Designing a minibinder against a Ner DNA-binding protein

The target is a Ner winged helix-turn-helix DNA-binding domain-containing protein from Rhizobiaceae, and the sequence used may be one domain of it. The binding site spans helical surface and neighboring loop residues.

Target sequence: MHRRQQADKQTHKSDPKIAEMTAIKSKLFAAGLTLLKIDRDYSLPRGTSGTTLREPNVKGERAIAAALGTRPEFLWRTRYHASGLRKSPQPAENYVRPATMAQRQNREAA

Starting binder, 83 residues: QVQELLKRLAKSKNPSLIMVGFTYQERLAEIEEELEEAKKKGEEAAARVRAKKARLESKLISIAEEAERKGLSDDEIARRFAQ

Backbone model:
């Protein structure tokens, strides 16, 4: 399905964090990498790379990118400018959790 | 057998299957770490963790076998894994 119907209508595709997180998880999975291994290999506190998928964390961003053989600006366009400069301050929406399934169903009733 | 299933999931074009594969790969890695720690504590502790691993692996294999047998769609497969 190469057309996203919700993108052109009043849908909430405006949470690019979900699409970004999904793409990064896909890359990690294809490479056989786990968040556990990344935390261990890069001496991060347990859970740091998992948290990094949901909200900005510069150490986790660097570790995940290094593990994937790339740079953070290629993984997190919501967190980095195309130049590679990290956004400062980070946009507030980068800290907003994605809506749950129940929350989406309630919004459909509107 | 489980690793082959995970490799097939990693090649999927369906985002739901990718997320399932990613999640289960992570859970298996955590269980393997837990098993290594349990082995240091003794065979009873290791046996409990091996049983936990076997249940997770059995769920993966069972869903894959059902999907092949019944021709389940990718979305149906993803829903089975979410349960």
């Amino acid at each position: 399905m190469h057309r996203r119907q919700q993108a052109d209508k009043q849908t909430h595709k405006s949470d690019p964090k979900i699409a970004e997180m999904t793409a990064i998880k896909s890359k990690l999975f294809a490479a056989g990498l786990t968040l556990l291994k990344i935390d261990r290999d890069y001496s991060l506190p347990r859970g740091t790379s998992g948290t990094t998928l949901r909200e900005p964390n510069v150490k986790g961003e660097r570790a995940i990118a290094a593990a994937l053989g790339t740079r953070p600006e290629f993984l997190w366009r919501t967190r980095y400018h195309a130049s590679g400069l990290r956004k400062s301050p980070q946009p507030a929406e980068n800290y907003v959790r994605p809506a749950t399934m129940a929350q989406r169903q309630n919004r459909e009733a509107a | 057998q489980v690793q082959e299933l995970l490799k097939r999931l990693a090649k999927s074009k369906n985002p739901s299957l990718i997320m399932v594969g990613f999640t289960y790969q992570e859970r298996l890695a955590e269980i393997e770490e837990e098993l290594e720690e349990a082995k240091k504590k003794g065979e009873e502790a290791a046996a409990r963790v091996r049983a936990k691993k076997a249940r997770l692996e059995s769920k993966l294999i069972s869903i894959a076998e059902e999907a092949e047998r019944k021709g389940l769609s990718d979305d149906e497969i993803a829903r089975r894994f979410a349960q």

The binder's first two helices meet target Phe29, and its second helix continues past target Thr34, Leu35 and Leu36. All structures and binding outcomes here come from computation, not from measurement. Each variant makes replacements in the current lead, the best binder so far, and is compared with it.

What happens with Glu26Asp and Lys39Ala, both in the second helix? Glu26 lies against target Thr34 and Leu35 and hydrogen-bonds to the target backbone at Leu35 and Leu36, while Lys39 has no lasting contact.

Result: The pair is computed to be strongly unfavorable, with no reliable binding arrangement. The shorter aspartate may fail to reach the backbone, though its effect is not isolated.

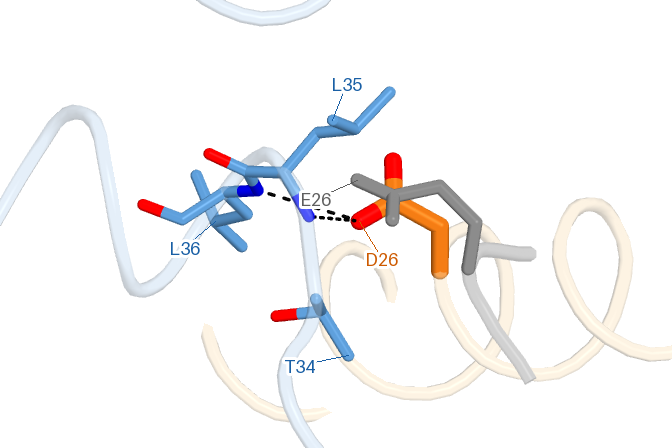
Glu26Asp near target Thr34, Leu35 and Leu36, with the old side chain gray, the new one orange and target residues blue. These views use one predicted model apiece and draw its polar contacts as dashes; the text counts only contacts that most of the models share.

How do Met19Asn and Phe22Ile fare? In the second helix, Met19 touches target Thr22 and Lys25, and Phe22 sits among target Lys25, Leu28, Phe29 and Leu35.

Result: This variant comes out far behind in the prediction and cannot be placed with confidence. Both replacements remove nonpolar surface, which this largely hydrophobic patch probably needs.

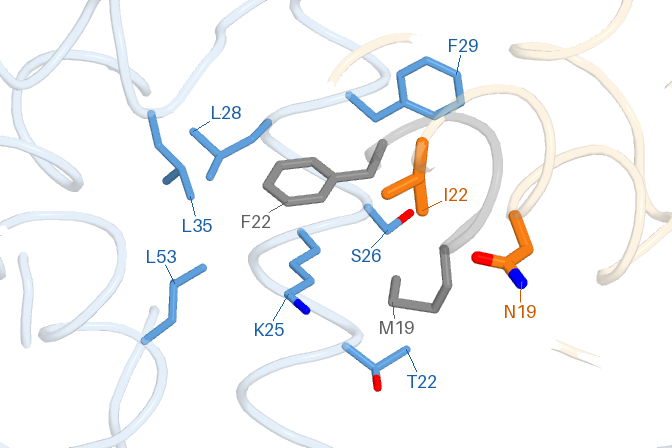
Met19Asn and Phe22Ile overlaid on the earlier pose, near target Thr22, Lys25, Leu28 and Phe29.

What about Ala10Tyr with Gly21Leu? Ala10, in the first helix, rests on target Phe29, which Gly21 in the second only grazes.

Result: The change is computed to be highly unfavorable. Both new side chains meet target Phe29, and Tyr10 reaches target Ala30. However, binder Leu9 leaves Phe29 and binder Glu26 loses its hydrogen bond to target Leu36, suggesting that the added bulk disturbs the fit.

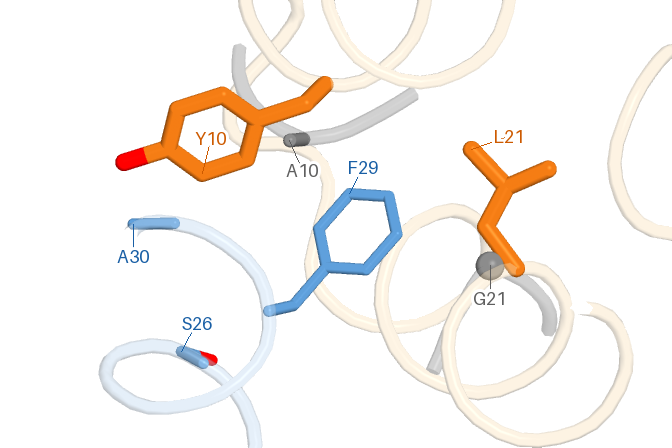
Ala10Tyr and Gly21Leu beside target Ser26, Phe29 and Ala30.

What does Glu33Trp do? Farther along the second helix, Glu33 touches target Leu36 and forms salt bridges with target Arg40 and Arg46.

Result: The prediction is about level, so the current lead stays. Trp33 lies against the same residues, binder Glu36 gains a salt bridge to target Arg40, and binder Glu26 loses its bond to target Leu36. The gains and losses may roughly cancel.

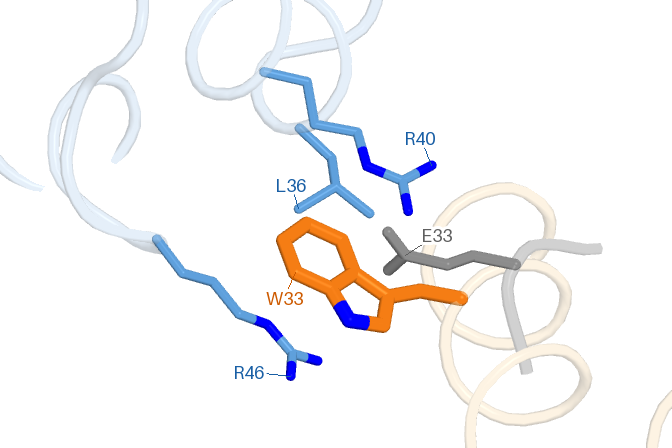
Glu33Trp among target Leu36, Arg40 and Arg46.

How does Ala10Arg with Phe22Leu compare? Both original residues contact target Phe29, and Phe22 also meets target Lys25, Leu28 and Leu35.

Result: The pair comes out far behind in the prediction, without a dependable pose. A long charged side chain in a close space, the loss of the ring, or both could be responsible.

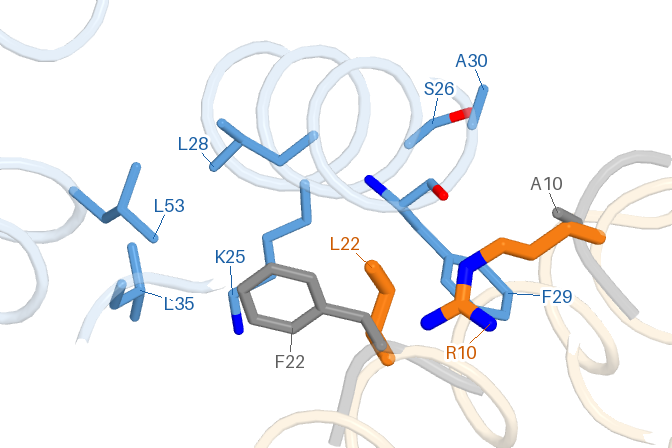
Ala10Arg and Phe22Leu overlaid on the earlier pose, near target Lys25, Leu28, Phe29 and Ala30.

What follows from Leu6Gln and Ala29Val? Leu6, in the first helix, touches target Phe29, and Ala29, in the second, rests on target Thr34.

Result: Together they are computed to be strongly unfavorable. Gln6 still meets target Phe29, Val29 only brushes target Thr34 and Leu36, and binder Glu26 loses its bond to Leu36. Polar glutamine may suit the ring poorly, and branched valine may fit less snugly than alanine.

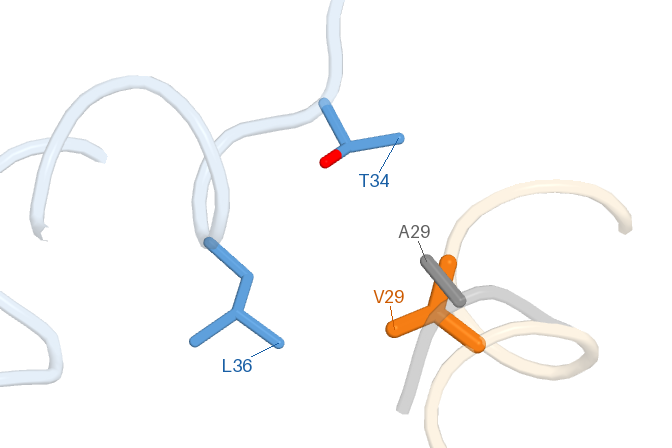
Ala29Val beside target Thr34 and Leu36.

What if Gln25His accompanies Glu33Trp? Gln25, in the second helix, touches target Phe29, Gly32 and Thr34 and hydrogen-bonds to the backbone of target Leu33. Glu33 meets target Leu36, Arg40 and Arg46.

Result: This variant comes out ahead in the prediction and becomes the current lead. His25 keeps the packing without the hydrogen bond, Trp33 lies on target Leu36 and Arg40, and binder Glu36 pairs with that arginine. Since Glu33Trp alone is neutral, histidine probably supplies the gain, at least alongside tryptophan, perhaps by fitting its flat ring against the loop.

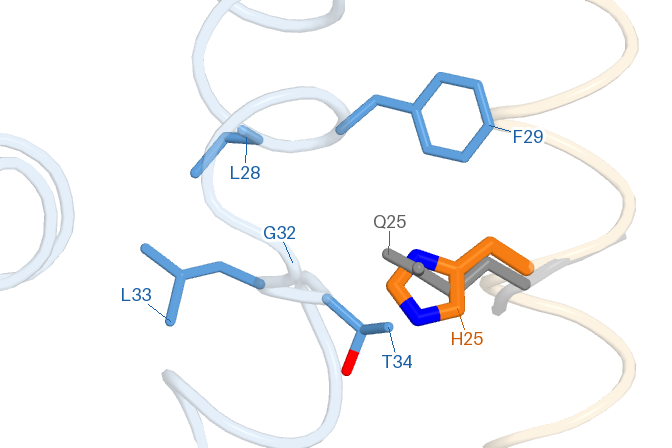
Gln25His beside target Phe29, Gly32, Leu33 and Thr34.

Where do Ala10Trp and Trp33Gln take the design? Ala10 sits against target Phe29, and Trp33 against target Leu36 and Arg40.

Result: The design comes out far behind in the prediction, and its placement is uncertain. Because position 33 tolerates both glutamate and tryptophan, crowding at position 10 seems the likelier cause, though neither replacement is tested alone.

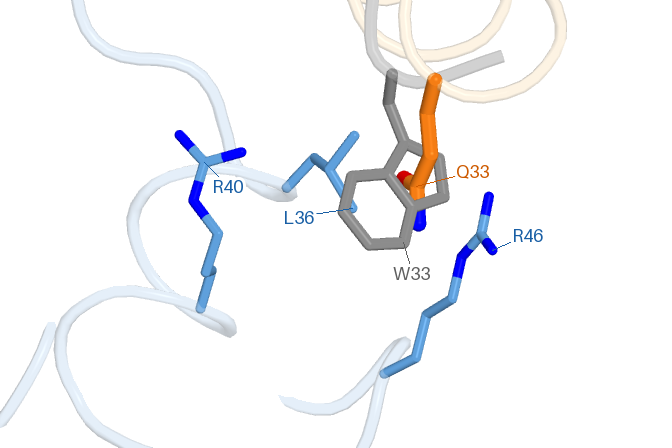
Trp33Gln near target Leu36, Arg40 and Arg46.

What is the effect of Ala29Lys alone? The alanine's methyl group touches target Thr34.

Result: Lysine is computed to be highly unfavorable. It still touches Thr34, but the binder shifts. New contacts form with target Thr22, Leu33 and Leu36, while binder His25 leaves target Thr34 and binder Glu36 loses its salt bridge. There is probably too little room here, which would also fit the valine variant.

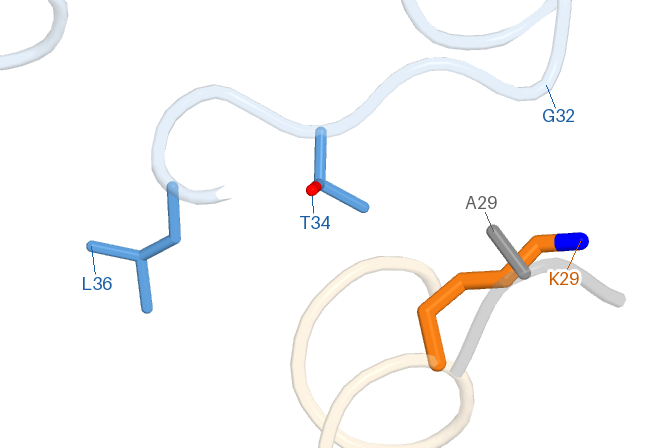
Ala29Lys near target Gly32, Thr34 and Leu36.

What happens when Ala10Tyr is paired with Gly21Trp? Binder Ala10 rests on target Phe29, while Gly21 makes only glancing contact with it.

Result: The combination is computed to be strongly unfavorable, and no convincing arrangement emerges. Two large rings may overfill the space around target Phe29, although their separate effects are unknown.

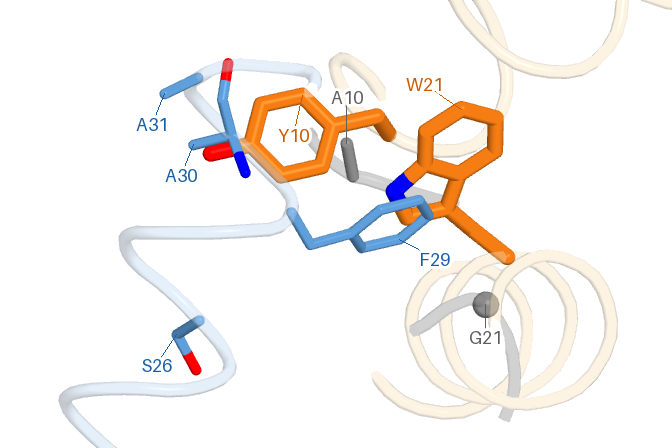
Ala10Tyr and Gly21Trp overlaid on the earlier pose, near target Ser26, Phe29, Ala30 and Ala31.

How do Ile18Phe and Gly71Asp turn out? Ile18, in the second helix, contacts target Ser26, whereas Gly71 lies in a loop without a regular target partner.

Result: They come out far behind in the prediction, with no trustworthy pose. The ring might crowd the interface, or the loop might need glycine's flexibility.

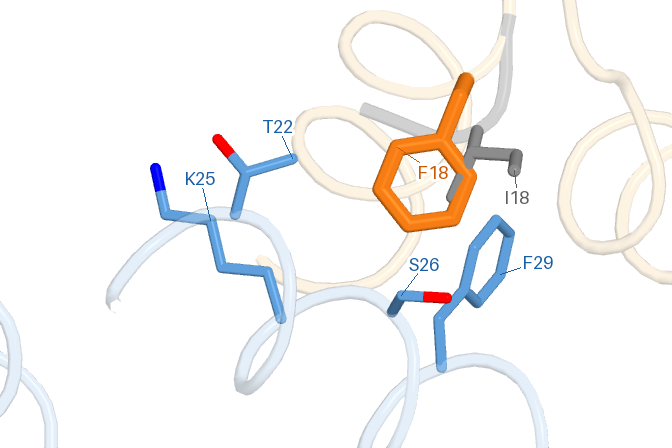
Ile18Phe near target Thr22, Lys25, Ser26 and Phe29.

What does Phe22Val do by itself? The binder's phenylalanine ring lies among target Lys25, Leu28, Phe29 and Leu35.

Result: This single replacement is computed to be highly unfavorable and leaves the binder's position in doubt. Valine is also hydrophobic, but it is probably too short to cover the surface that the ring spans.

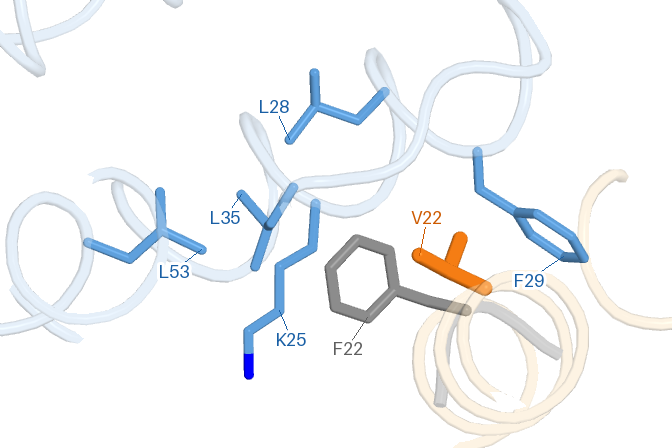
Phe22Val overlaid on the earlier pose, near target Lys25, Leu28, Phe29 and Leu35.

How do Phe22Tyr and Glu26Gln fare together? Phe22 meets target Lys25, Leu28, Phe29 and Leu35. One helical turn along, Glu26 touches target Thr34 and Leu35 and hydrogen-bonds to the latter's backbone.

Result: The pair comes out ahead in the prediction, and both replacements enter the current lead. Tyr22 keeps the ring's contacts except target Leu35. Gln26 keeps those of glutamate and adds a hydrogen bond to the backbone of target Leu33. Binder His25 now touches that leucine and binder Glu30 reaches target Leu36, while binder Trp33 leaves target Arg40. Glutamine's amide can donate as well as accept hydrogen bonds, which may suit the exposed backbone, but the gain cannot be assigned to either replacement.

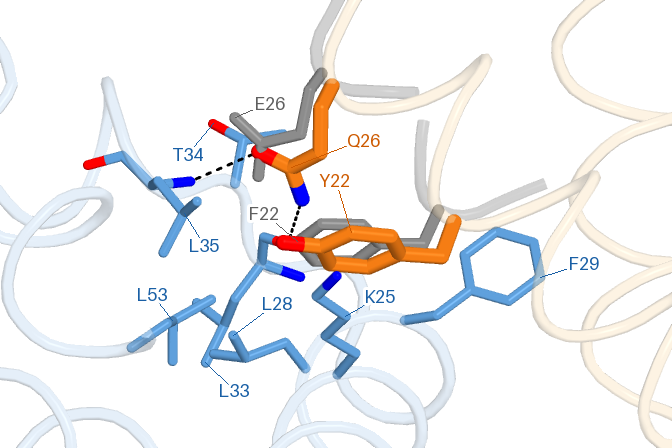
Phe22Tyr and Glu26Gln near target Lys25, Leu28, Phe29, Leu33, Thr34 and Leu35.

What about Val49Ala? This valine belongs to the binder's third helix and has no consistent contact with the target.

Result: Alanine is computed to be favorable and is carried into the current lead. It has no regular target partner either, so the contacts do not explain the gain. Alanine's greater preference for helices is one possible reason.

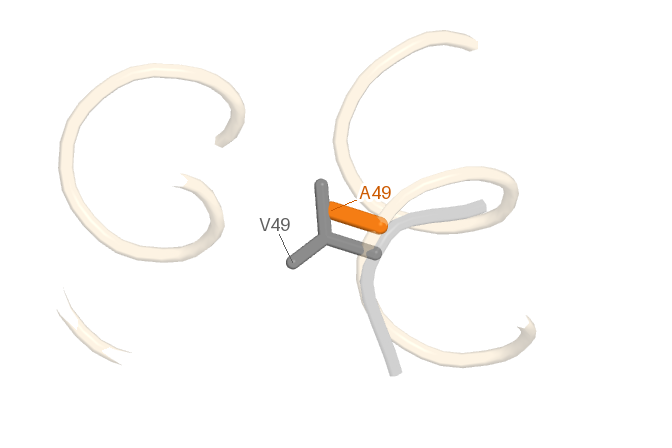
Val49Ala, with no target residue close enough to be drawn.

What follows from Gln26His? In the current lead, Gln26 lies against target Thr34 and Leu35 and hydrogen-bonds to the backbone of Leu35.

Result: Histidine comes out far behind in the prediction. It makes the same contacts, but neighboring binder His25 loses touch with target Leu33. The rigid ring may fit this stretch less well than a flexible side chain, though the contacts only partly explain so large a drop.

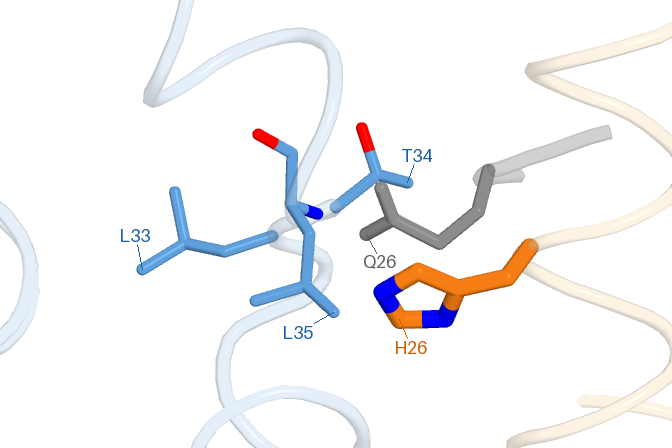
Gln26His beside target Leu33, Thr34 and Leu35.

How does Tyr22Met compare? The tyrosine rests against target Lys25, Leu28 and Phe29.

Result: The replacement is computed to be strongly unfavorable, with no reliable placement. Methionine is long and nonpolar, so the missing feature is probably the broad, flat face of an aromatic ring.

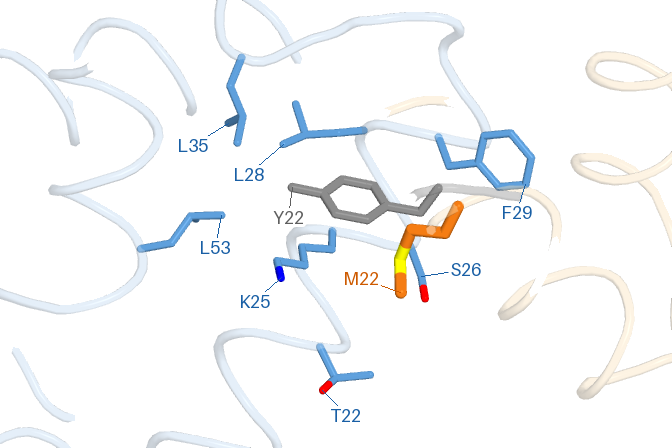
Tyr22Met near target Lys25, Leu28, Phe29 and Leu35.

What if Tyr22Gln comes with Trp33Glu? Tyr22 touches target Lys25, Leu28 and Phe29, and Trp33 now lies on target Leu36 and Arg46.

Result: This variant comes out far behind in the prediction and lacks a dependable pose. Glutamate and tryptophan are about level at position 33 in the starting binder, so losing the ring at position 22 is the likelier cause.

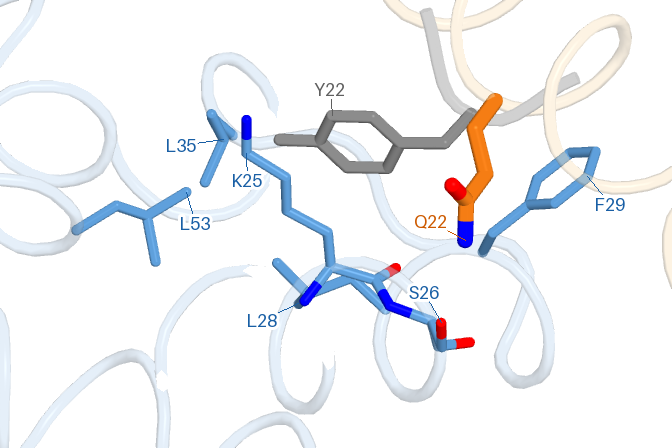
Tyr22Gln overlaid on the earlier pose, near target Lys25, Leu28, Phe29 and Leu35.

What is the effect of Leu6Val? From the first helix, the leucine reaches target Phe29.

Result: Valine is computed to be highly unfavorable, although it still touches Phe29. The contacts alone do not account for this. A shorter side chain may cover the ring less fully, and valine is less suited to a helix.

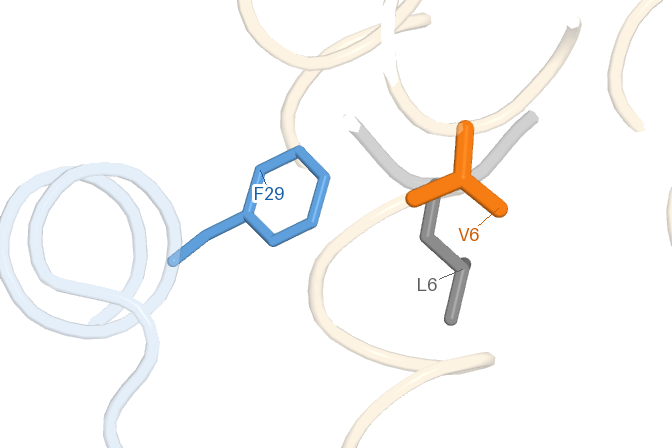
Leu6Val beside target Phe29.

Where do Leu6Ile and Gln26Val take the design? Leu6 contacts target Phe29, while Gln26 meets target Thr34 and Leu35 and hydrogen-bonds to the Leu35 backbone.

Result: Together they come out far behind in the prediction, and the binding arrangement is uncertain. Valine's side chain cannot make the hydrogen bond, and isoleucine branches differently from leucine, so either could contribute.

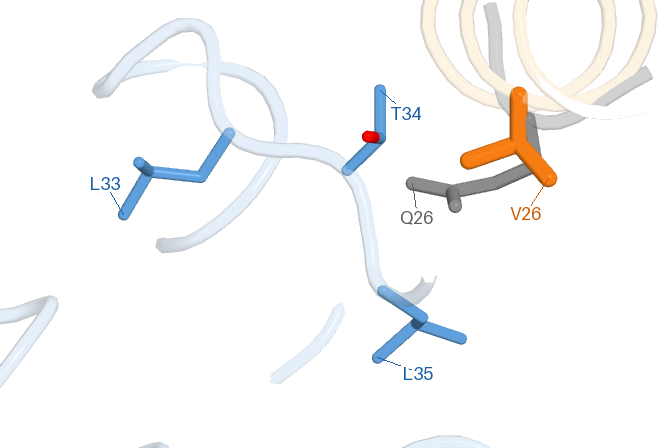
Gln26Val overlaid on the earlier pose, near target Leu33, Thr34 and Leu35.

The best design overall carries Phe22Tyr, Gln25His, Glu26Gln, Glu33Trp and Val49Ala. It comes out far ahead of the starting binder in the prediction, with a confidently modelled interface.

Final binder: QVQELLKRLAKSKNPSLIMVGYTYHQRLAEIEWELEEAKKKGEEAAARARAKKARLESKLISIAEEAERKGLSDDEIARRFAQ

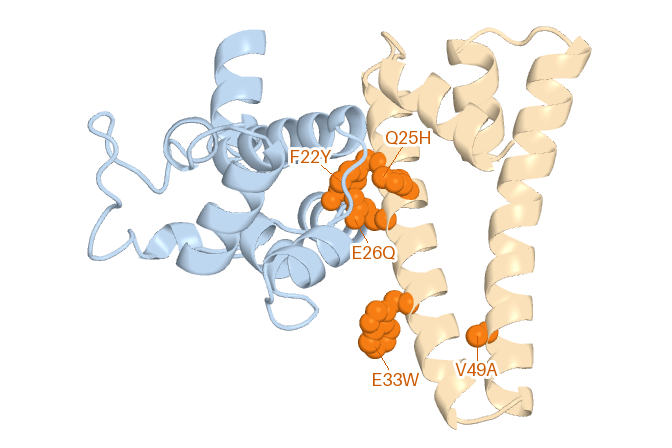
The final complex, with the target pale blue, the binder pale orange and the side chains that differ from the start as orange spheres.

Against this target, the predictions favor a close, mostly nonpolar fit around target Phe29, supplied by binder Leu6, Leu9, Ala10 and a phenylalanine or tyrosine at position 22. Binder Ile18 and Met19 extend the contact along the same target helix. Beside the target's loop, the favored residues are histidine at binder position 25, a glutamine or glutamate at 26 that reaches the backbone of target Leu35, and a small alanine at 29. Binder position 33 accepts either glutamate or tryptophan near target Leu36 and the arginines, and alanine is favored over valine at 49, away from the interface.

The predictions argue against removing the ring at binder position 22, shortening Leu6 to valine, or placing histidine at 26 or lysine at 29. Bulky side chains at 10 and 21 and short ones at 26 also appear best avoided, though that evidence comes only from paired replacements.